# Mutations at the interface of a minibinder with carp tensin 3

The target was tensin 3, tandem duplicate 1, from the common carp (Cyprinus carpio); the sequence used may represent a single domain.

Target sequence: MAEESEFDLDYITERIIGISFHQSCTEQTYQHNLHSITQMLQSKHADRYMVINLTERSDDLSRMNHRVVDLGWPERHAPSLHLLCSVCKNMDRWLRAYSENVLLLHCKGCKDRVGVVISSYIQLANVSTSDEHALDLYSMKKFCRDKMVNLMTPSQKR

Starting minibinder, 74 residues: PSMKELLLGLLKMLLAYLKFLVKESGYDSPEVREAIKKAEEMIKNPDEATIKDVEKVIEQVLKALYEVMQKKNQ

Co-folded model of the target and the binder:
């Protein structure tokens, strides 16, 4: 249906946002929606957000956002454990550096990459125990639980 | 927690996610079955495994995850 989103945007926590563009998304639609999302991020968070790109490098993403981390996640290969740990360390360092810092996990064509990263971050960050971190962990665990249910069918979730 | 315990925890989480995706997709392959088997064996008998052994099994599970993800997206 044409009303179905060309992307999914989820506030996993108040400071962690997941955005996944559907594989069928045209470049023109991608550029339009990315522009709108970028304006929203700048309006709500000013320059205190960072984009972690979990898919192929995007010139549009880098052009519209001044703080983008491209990890070199292989398009046709699974991430190495080193890459996954590097992602999680970047997330943790950014979020701990300032309480108003916000993180956008960007994915074009593979929503499950966000799930893998969030699940891994929950497990790895679980070693780091602080009171403010505990609230984020609760929200992330809920997201991962709901994500597993959402992978069945969207209508079953409702 | 030690590095090994942290990696075993990660392995458990990734295995749970892999099993969920396999059930959802119905996709199965010798590589995916072997990754699940190796991960389950590692979790049951972790004491004799080295950190490198755990890392190798994690890599196997990550590879299986992406194999299933690619089939799901087709």
């Amino acid at each position: 249906m044409a009303e179905e989103s060309e992307f999914d945007l989820d506030y996993i926590t108040e400071r962690i946002i997941g955005i996944s563009f559907h594989q069928s998304c045209t470049e023109q639609t991608y550029q339009h929606n990315l522009h709108s999302i970028t304006q929203m991020l700048q309006s709500k968070h000013a320059d205190r957000y960072m984009v972690i790109n979990l898919t192929e490098r995007s010139d549009d993403l880098s052009r519209m956002n001044h703080r983008v981390v491209d990890l070199g996640w292989p398009e046709r290969h699974a991430p190495s454990l080193h890459l996954l740990c590097s992602v999680c360390k970047n997330m943790d360092r950014w979020l701990r550096a300032y309480s108003e810092n916000v993180l956008l996990l960007h994915c074009k064509g593979c929503k499950d990459r966000v799930g893998v990263v969030i699940s891994s971050y929950i497990q790895l960050a679980n070693v780091s125990t602080s009171d403010e971190h505990a609230l984020d962990l609760y929200s992330m665990k809920k997201f991962c639980r709901d994500k597993m249910v959402n992978l069945m069918t969207p209508s079953q979730k409702r | 927690p030690s590095m090994k315990e942290l990696l075993l925890g990660l392995l458990k989480m990734l295995l749970a996610y892999l099993k969920f995706l396999v059930k959802e997709s119905g996709y199965d392959s010798p590589e995916v079955r072997e990754a699940i088997k190796k991960a389950e064996e590692m979790i049951k008998n972790p004491d004799e495994a080295t950190i490198k052994d755990v890392e190798k099994v994690i890599e196997q599970v990550l590879k299986a995850l992406y194999e299933v993800m690619q089939k799901k997206n087709q």

The site on the target comprised a loop from Arg76 to Ser80, the adjoining hydrophobic Leu81 and Leu84, a helical face extending from Asp112, and a patch around Met148 and Leu151. The binder met it mainly with helices 1 and 3.

All structures and changes in binding described here were computed, and none was measured. Each variant was made from, and compared with, the best design up to that point, termed the baseline. Mutated residues always belonged to the binder, and their contact partners to the target.

## 1. F20S, E24K, M69A

In helix 1, Phe20 lay against target Met148 and Glu24 against Met152; in helix 3, Met69 contacted Asp112. Predicted affinity decreased sharply. The variant could not be placed reliably on the target, possibly because the small serine and alanine gave up too much packing surface.

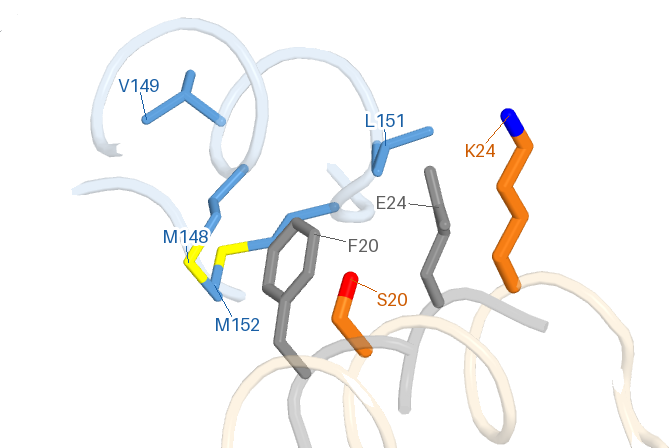
F20S and E24K, with old side chains in gray and new ones in orange, beside target Met148, Leu151 and Met152 in blue. In every panel, a dashed line is a polar contact in that particular model; the description keeps to bonds found in a majority of the models.

## 2. L10S, F20D, E55Q

Leu10 and Phe20 of helix 1 rested on target Ser120 and Met148, respectively, and Glu55 of helix 3 on Leu81. The calculation strongly disfavored this combination and gave no dependable binding geometry. Making two hydrophobic positions polar probably eroded the contact face of helix 1.

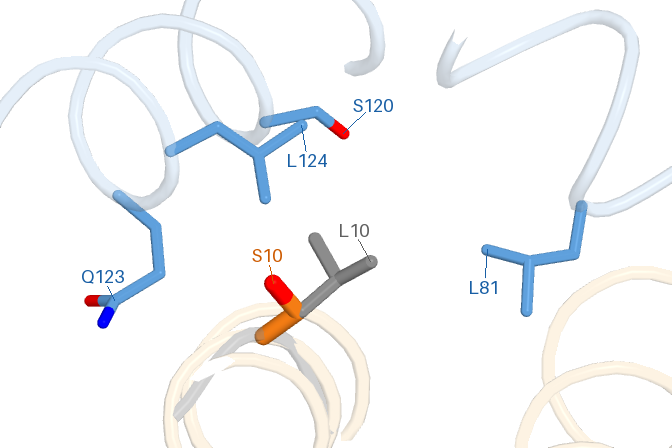
L10S laid onto the baseline pose, near target Leu81, Ser120, Gln123 and Leu124.

## 3. L6W, L7R, E59D

Early in helix 1, Leu6 contacted target Val127 and Leu7 grazed Leu81. Glu59 in helix 3 lay against Ser80 and Leu81 and hydrogen-bonded to the Leu81 backbone. The variant ranked worse. Trp6 reached Cys85, Gln123 and Leu124, Arg7 stayed peripheral, and the shorter Asp59 kept the hydrogen bond but lost the packing, which the tryptophan may not have offset.

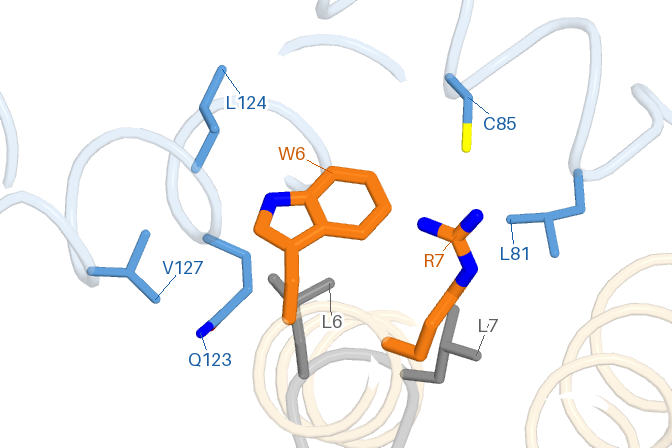
L6W and L7R with target Leu81, Cys85, Gln123, Leu124 and Val127.

## 4. L7M, E24K, K72A

Leu7 brushed target Leu81, Glu24 contacted Met152, and Lys72, late in helix 3, formed a salt bridge with Asp112. The mutations were predicted to impair binding severely. The modelled complex was too uncertain to assign contacts, but alanine cannot form a salt bridge, which plausibly contributed.

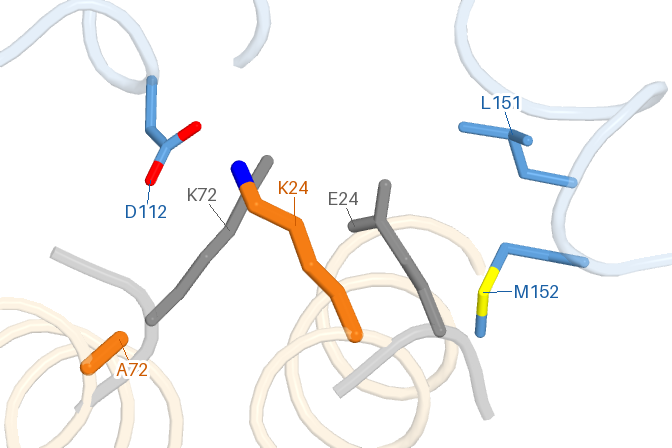
E24K and K72A with target Asp112, Leu151 and Met152.

## 5. Y17E, Y66V, M69Y

Tyr17 in helix 1 hydrogen-bonded to target Asp112 and packed against Gly115, Val116, Met148 and Leu151. In helix 3, Tyr66 touched Ala78 and Met69 touched Asp112. This set ranked far worse, and its placement was unresolved. Glu17 removed a well-packed ring and would have put negative charge near Asp112, both likely penalties.

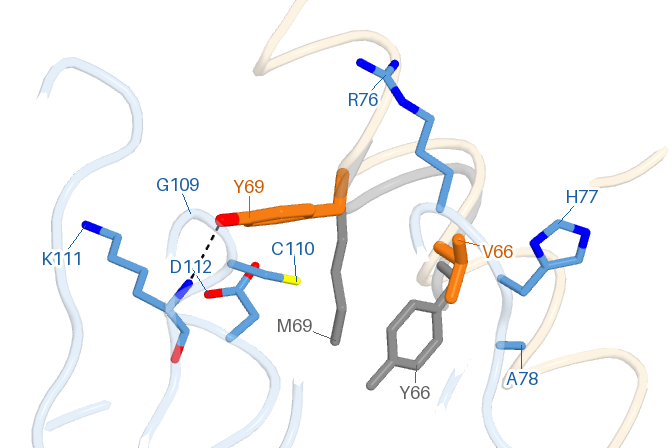
Y66V and M69Y with target Arg76 to Ala78 and Gly109 to Asp112.

## 6. M13F, F20Q, M69F

Met13 in helix 1 contacted target Ser119, while Phe20 met Met148 and Met69 met Asp112. A large decrease in predicted affinity followed. Phe13 added Gln123, as did binder Leu10, and Phe69 added Val116, but Gln20 exchanged Met148 for Met152. Binder Tyr17 lost Gly115 and binder Lys72 lost its salt bridge, suggesting that the new rings disturbed neighboring interactions.

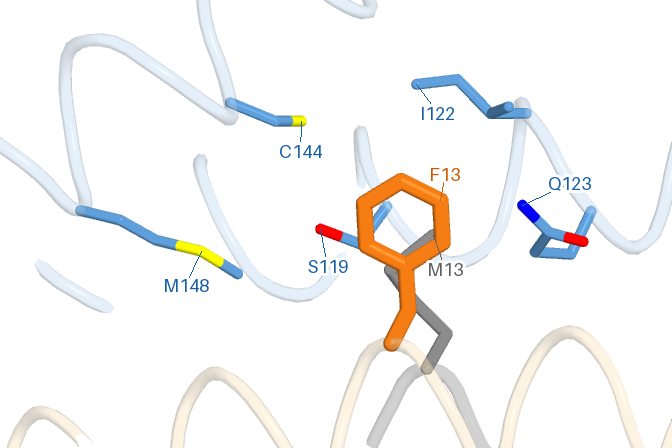
M13F with target Ser119, Ile122, Gln123, Cys144 and Met148.

## 7. L7Q, E55D, L62F

Leu7 lightly touched target Leu81, Glu55 packed against it, and Leu62 in helix 3 sat on Pro79 and Leu84. The changes were predicted to be highly deleterious. No reliable pose emerged; the rigid phenylalanine may have been too bulky for a hydrophobic spot that accommodated leucine.

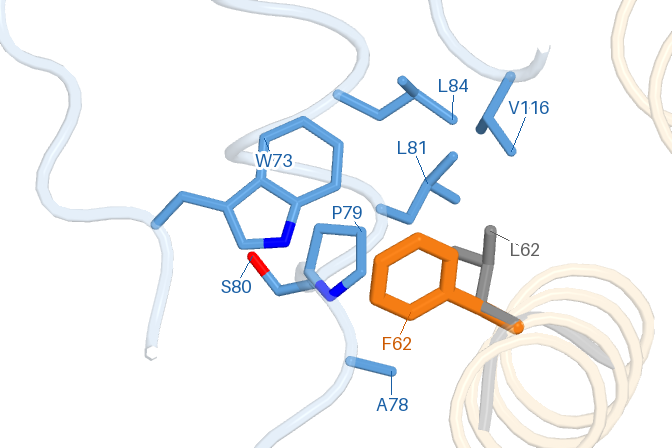
L62F laid onto the baseline pose, near target Trp73, Pro79, Leu81, Leu84 and Val116.

## 8. L14V, Y17R, N73Y

Leu14 in helix 1 skimmed target Val116 and Ser120, and Asn73 in helix 3 skimmed Gln23, Gly109 and Cys110. Tyr17 hydrogen-bonded to Asp112 and packed between the Val116 and Met148 surfaces. The variant was heavily disfavored by the calculation and lacked a well-defined orientation. Although arginine could in principle pair with Asp112, it probably could not reproduce the fit of the aromatic ring.

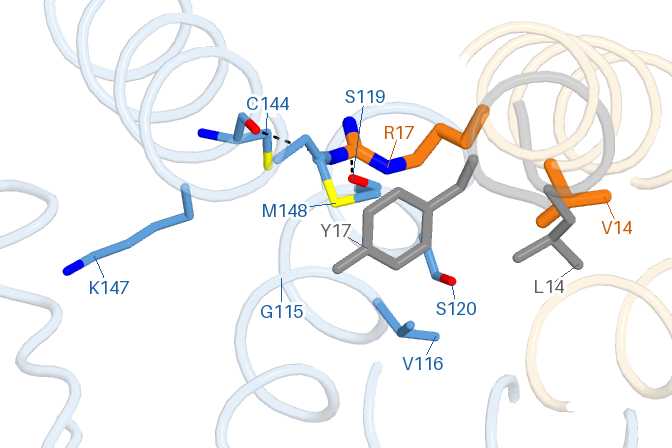
Y17R and L14V with target Gly115, Val116, Ser119, Ser120 and Met148.

## 9. Q70D, K72M, N73K

At the end of helix 3, Gln70 made marginal contact with target Glu75 and Arg76, and Asn73 with Gln23, Gly109 and Cys110; Lys72 paired with Asp112. Predicted affinity decreased. Asp70 and Lys73 found no stable partners, Met72 turned to Leu151 and Met152, and binder Tyr17 lost Gly115. Hydrophobic packing apparently did not make up for the missing salt bridge.

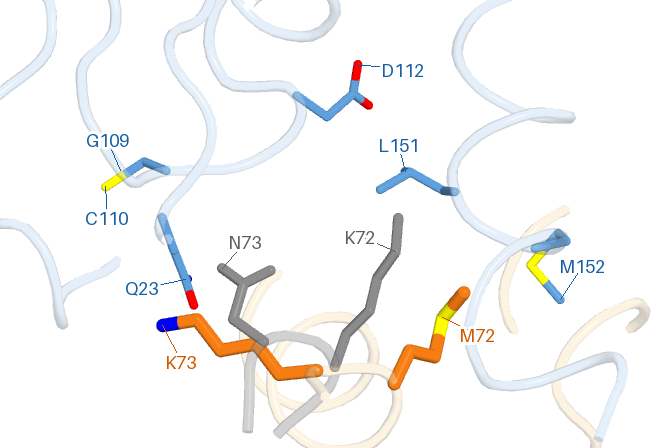
K72M and N73K with target Gln23, Gly109, Asp112, Leu151 and Met152.

## 10. I58M, E59V, L62Q

Along helix 3, Ile58 contacted target Leu81, Glu59 engaged Ser80 and Leu81, and Leu62 covered Pro79 and Leu84. The resulting design ranked much worse, with no trustworthy model of the complex. Valine has no side-chain group to hydrogen-bond to the Leu81 backbone, and glutamine would bring an amide to a nonpolar patch; either could have contributed.

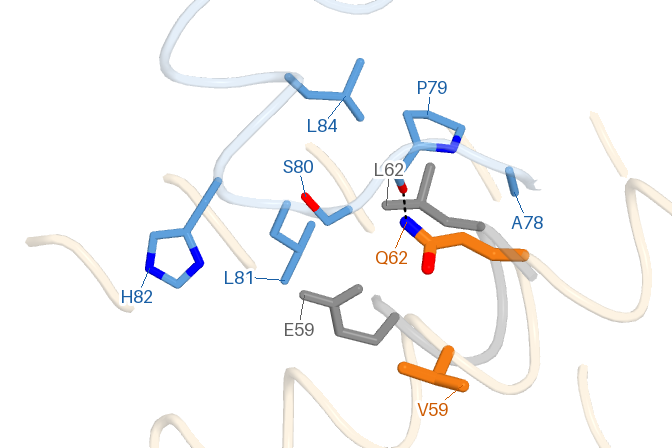
L62Q and E59V with target Pro79, Ser80, Leu81 and Leu84.

## 11. P1D, L6V, K72L

Pro1, in the N-terminal loop, and Leu6 both touched target Val127, and Lys72 was salt-bridged to Asp112. These mutations were predicted to impair binding. Asp1 had no persistent contact, Val6 moved to Leu124 and Leu72 to Met152, and binder Tyr17 lost Gly115. The resemblance to variant 9 suggested a cost to removing the lysine.

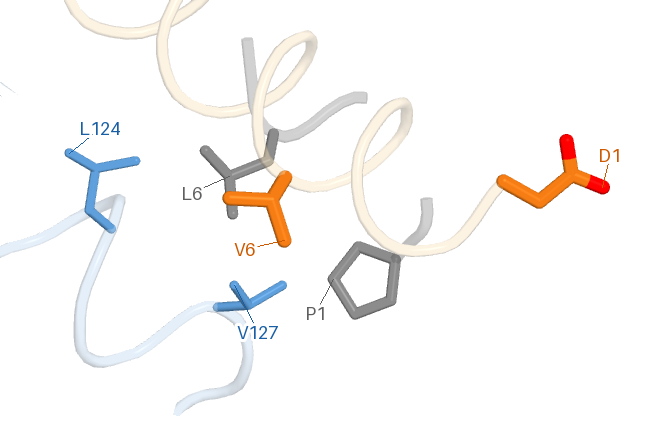
L6V and P1D with target Leu124 and Val127.

## 12. L10F, E24D, E59R

Leu10 contacted target Ser120, Glu24 contacted Met152, and Glu59 lay on Ser80 and Leu81, bonding to the latter's backbone. Predicted affinity decreased greatly, and the binder's position became uncertain. Phenylalanine may have crowded the target helix, and arginine, a hydrogen-bond donor, was unlikely to substitute for a carboxylate acceptor.

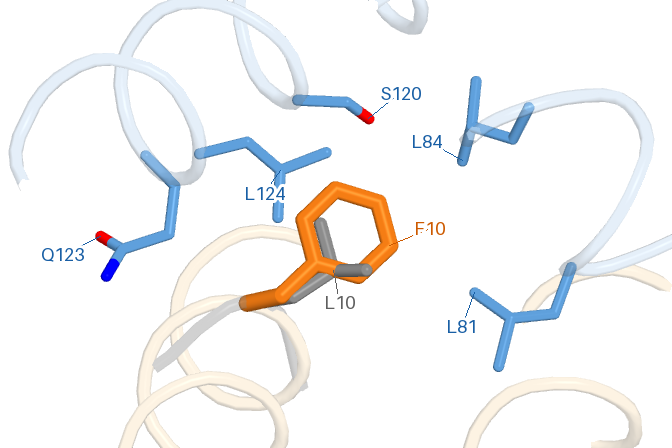
L10F laid onto the baseline pose, near target Leu81, Leu84, Ser120 and Leu124.

## 13. L21H, E55K, K72E

Leu21 in helix 1 grazed target Asp112 and Leu151, Glu55 rested on Leu81, and Lys72 paired with Asp112. The combination was predicted to be strongly deleterious. His21 and Lys55 kept their predecessors' contacts, whereas Glu72 disengaged, probably repelled by Asp112. Elsewhere in the binder, Ile58 lost Leu81 and Leu10 gained Gln123.

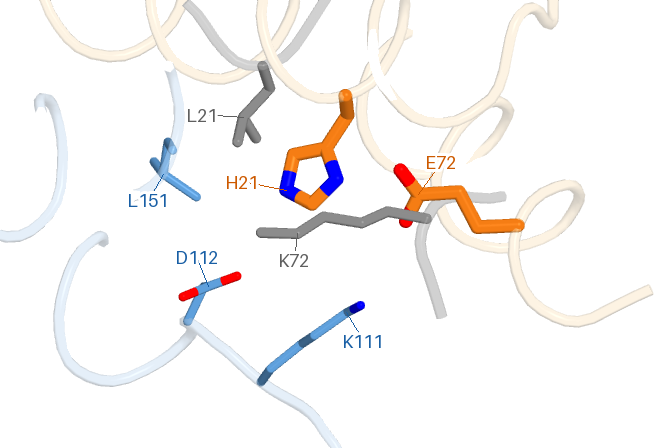
K72E and L21H with target Lys111, Asp112 and Leu151.

## 14. L6E, L10R, E24M

In helix 1, Leu6, Leu10 and Glu24 touched target Val127, Ser120 and Met152, respectively. The variant ranked far worse and could not be positioned with confidence. Charged replacements for both leucines would probably have been costly to bury near target Leu124 and Val127.

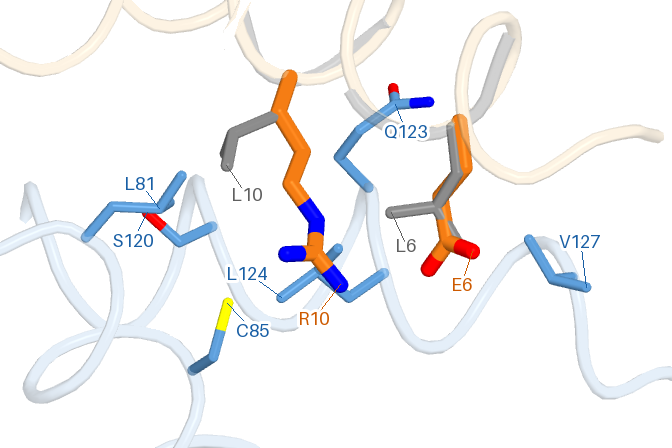
L10R and L6E laid onto the baseline pose, near target Leu81, Ser120, Leu124 and Val127.

## 15. E24F, E55R, E59L

Glu24 lay against target Met152, Glu55 against Leu81, and Glu59 against Ser80 and Leu81, with a hydrogen bond to the backbone. Replacing these glutamates was predicted to impair binding greatly. No reliable contacts could be assigned, although leucine's inability to make that hydrogen bond was one plausible cause.

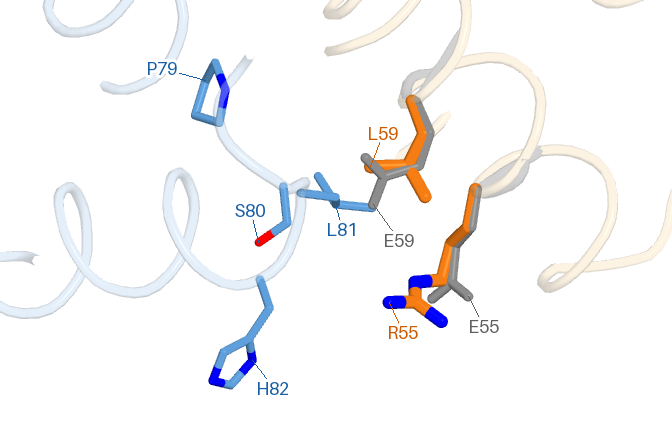
E59L and E55R laid onto the baseline pose, near target Pro79, Ser80, Leu81 and His82.

## 16. F20Y, Y66Q, Q70E

Phe20 contacted target Met148, Tyr66 contacted Ala78, and Gln70 brushed Glu75 and Arg76. Predicted affinity increased greatly, and the variant became the baseline, with all three mutations carried forward. Tyr20 spanned Lys147, Met148 and Leu151, Gln66 lay along Arg76, His77 and Ala78, and Glu70 packed against Arg76. Tyrosine preserved the ring that serine, aspartate and glutamine had removed. The flexible Gln66 may have followed the loop more closely, and Glu70 may have complemented the arginine's charge, but the individual contributions were not separated.

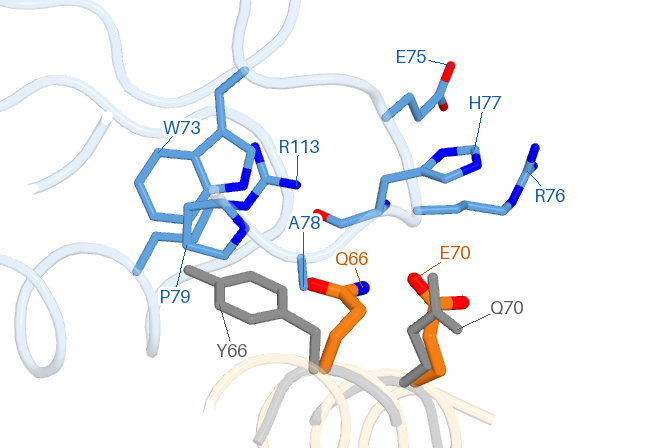
Y66Q and Q70E with target Glu75, Arg76, His77, Ala78 and Arg113.

## 17. Y17F, I58V, L62M

In the new baseline, Tyr17 hydrogen-bonded to target Asp112 and contacted Gly115, Val116 and Met148; Ile58 touched Leu81, and Leu62 touched Pro79 and Leu84. The calculation strongly disfavored the variant. Phe17 lost the hydrogen bond and Met148, Val58 scarcely reached Leu81, and Met62 added Ser80 and Leu81. Binder Leu6 gained Val127, but binder Tyr20 lost Leu151, and binder Glu59 lost Ser80 and its bond to the Leu81 backbone. The missing hydrogen bonds probably outweighed the added packing.

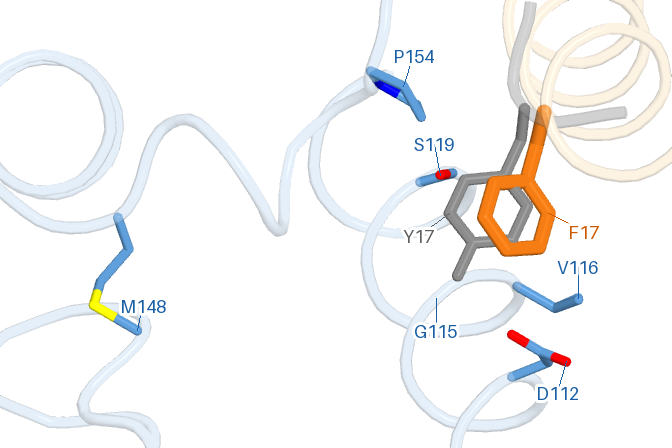
Y17F with target Asp112, Gly115, Val116 and Met148.

## 18. K12R, M13R, K23E

In helix 1, Met13 now contacted target Ser119 and Gln123, while Lys12 and Lys23 had no consistent partners. The mutations were predicted to be beneficial, and all three entered the baseline. Arg12 and Glu23 remained off the interface, and Arg13 packed against Ile122 despite the nearby positive charge of target Lys141. Binder Leu6 gained packing and a backbone hydrogen bond with Gln123, while binder Tyr17 lost Met148. Helix 1 may have settled more favorably, though these mixed changes did not fully explain the gain.

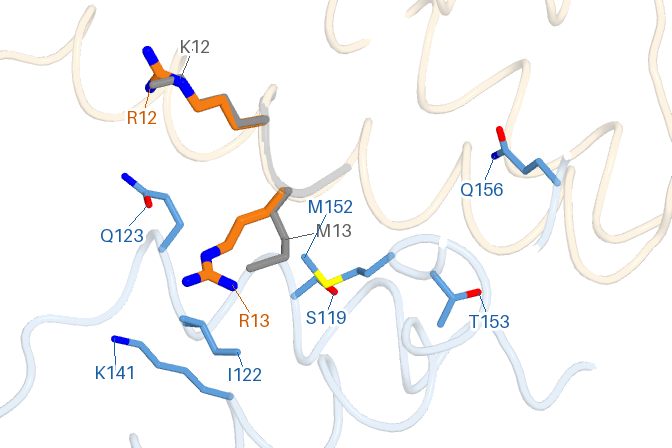
M13R and K12R with target Ser119, Ile122, Gln123 and Lys141.

## 19. L10E, E55N, E70K

Leu10 rested on target Ser120 and Leu124, Glu55 on Leu81, and Glu70 on Arg76. Predicted affinity decreased steeply, and no dependable complex was obtained. A carboxylate beside Leu124 and a positive charge facing Arg76 were both likely liabilities.

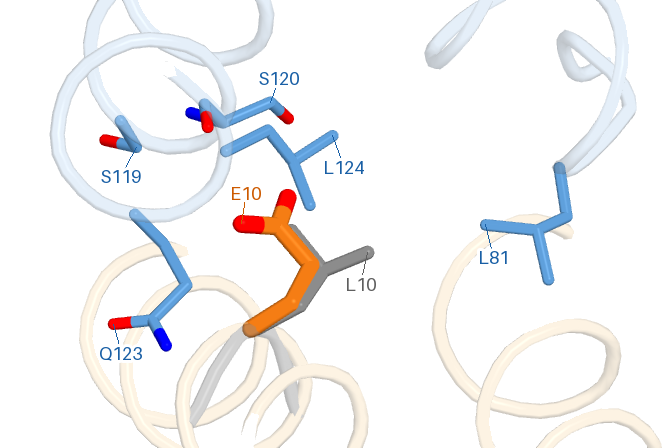
L10E laid onto the baseline pose, near target Leu81, Ser120, Gln123 and Leu124.

## Final design and preferences of the site

The best design was variant 18, which combined K12R, M13R and K23E with F20Y, Y66Q and Q70E. It ranked far better than the starting design, and its interface was predicted with confidence.

Final sequence: PSMKELLLGLLRRLLAYLKYLVEESGYDSPEVREAIKKAEEMIKNPDEATIKDVEKVIEQVLKALQEVMEKKNQ

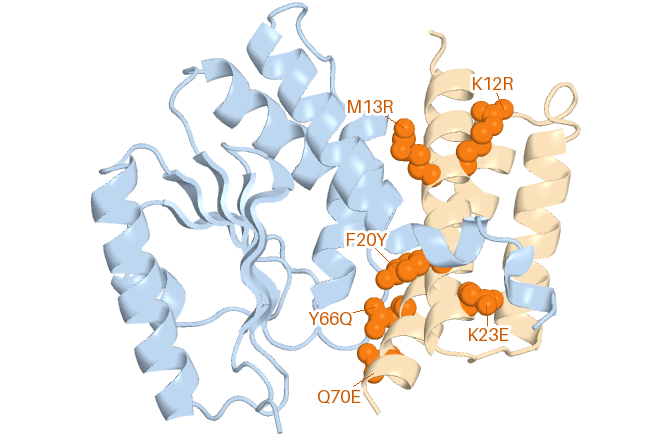
The final complex, with the target in pale blue, the binder in pale orange and side chains that differ from the start as orange spheres.

Because mutations were always made in groups, preferences at single positions remained inferences. On binder helix 1, the predictions favored leucines at positions 6 and 10 against the surface around target Leu124, Tyr17 packed on Gly115 and Val116 with its hydroxyl bonded to Asp112, and an aromatic residue at position 20 over Met148. Arginine was accommodated at position 13, beside target Ile122.

On helix 3, they favored aliphatic Ile58 and Leu62 against target Pro79, Leu81 and Leu84, with Glu55 alongside and Glu59 reaching the Leu81 backbone. They also favored polar Gln66 and acidic Glu70 along the target's Arg76 loop, and Met69 and a positive Lys72 at target Asp112.

The calculations disfavored variants that put polar or bulkier residues at binder positions 10 and 62, removed the ring at 17 or 20, or gave up the polar interactions of Tyr17, Glu59 or Lys72, even when new hydrophobic contacts formed in exchange.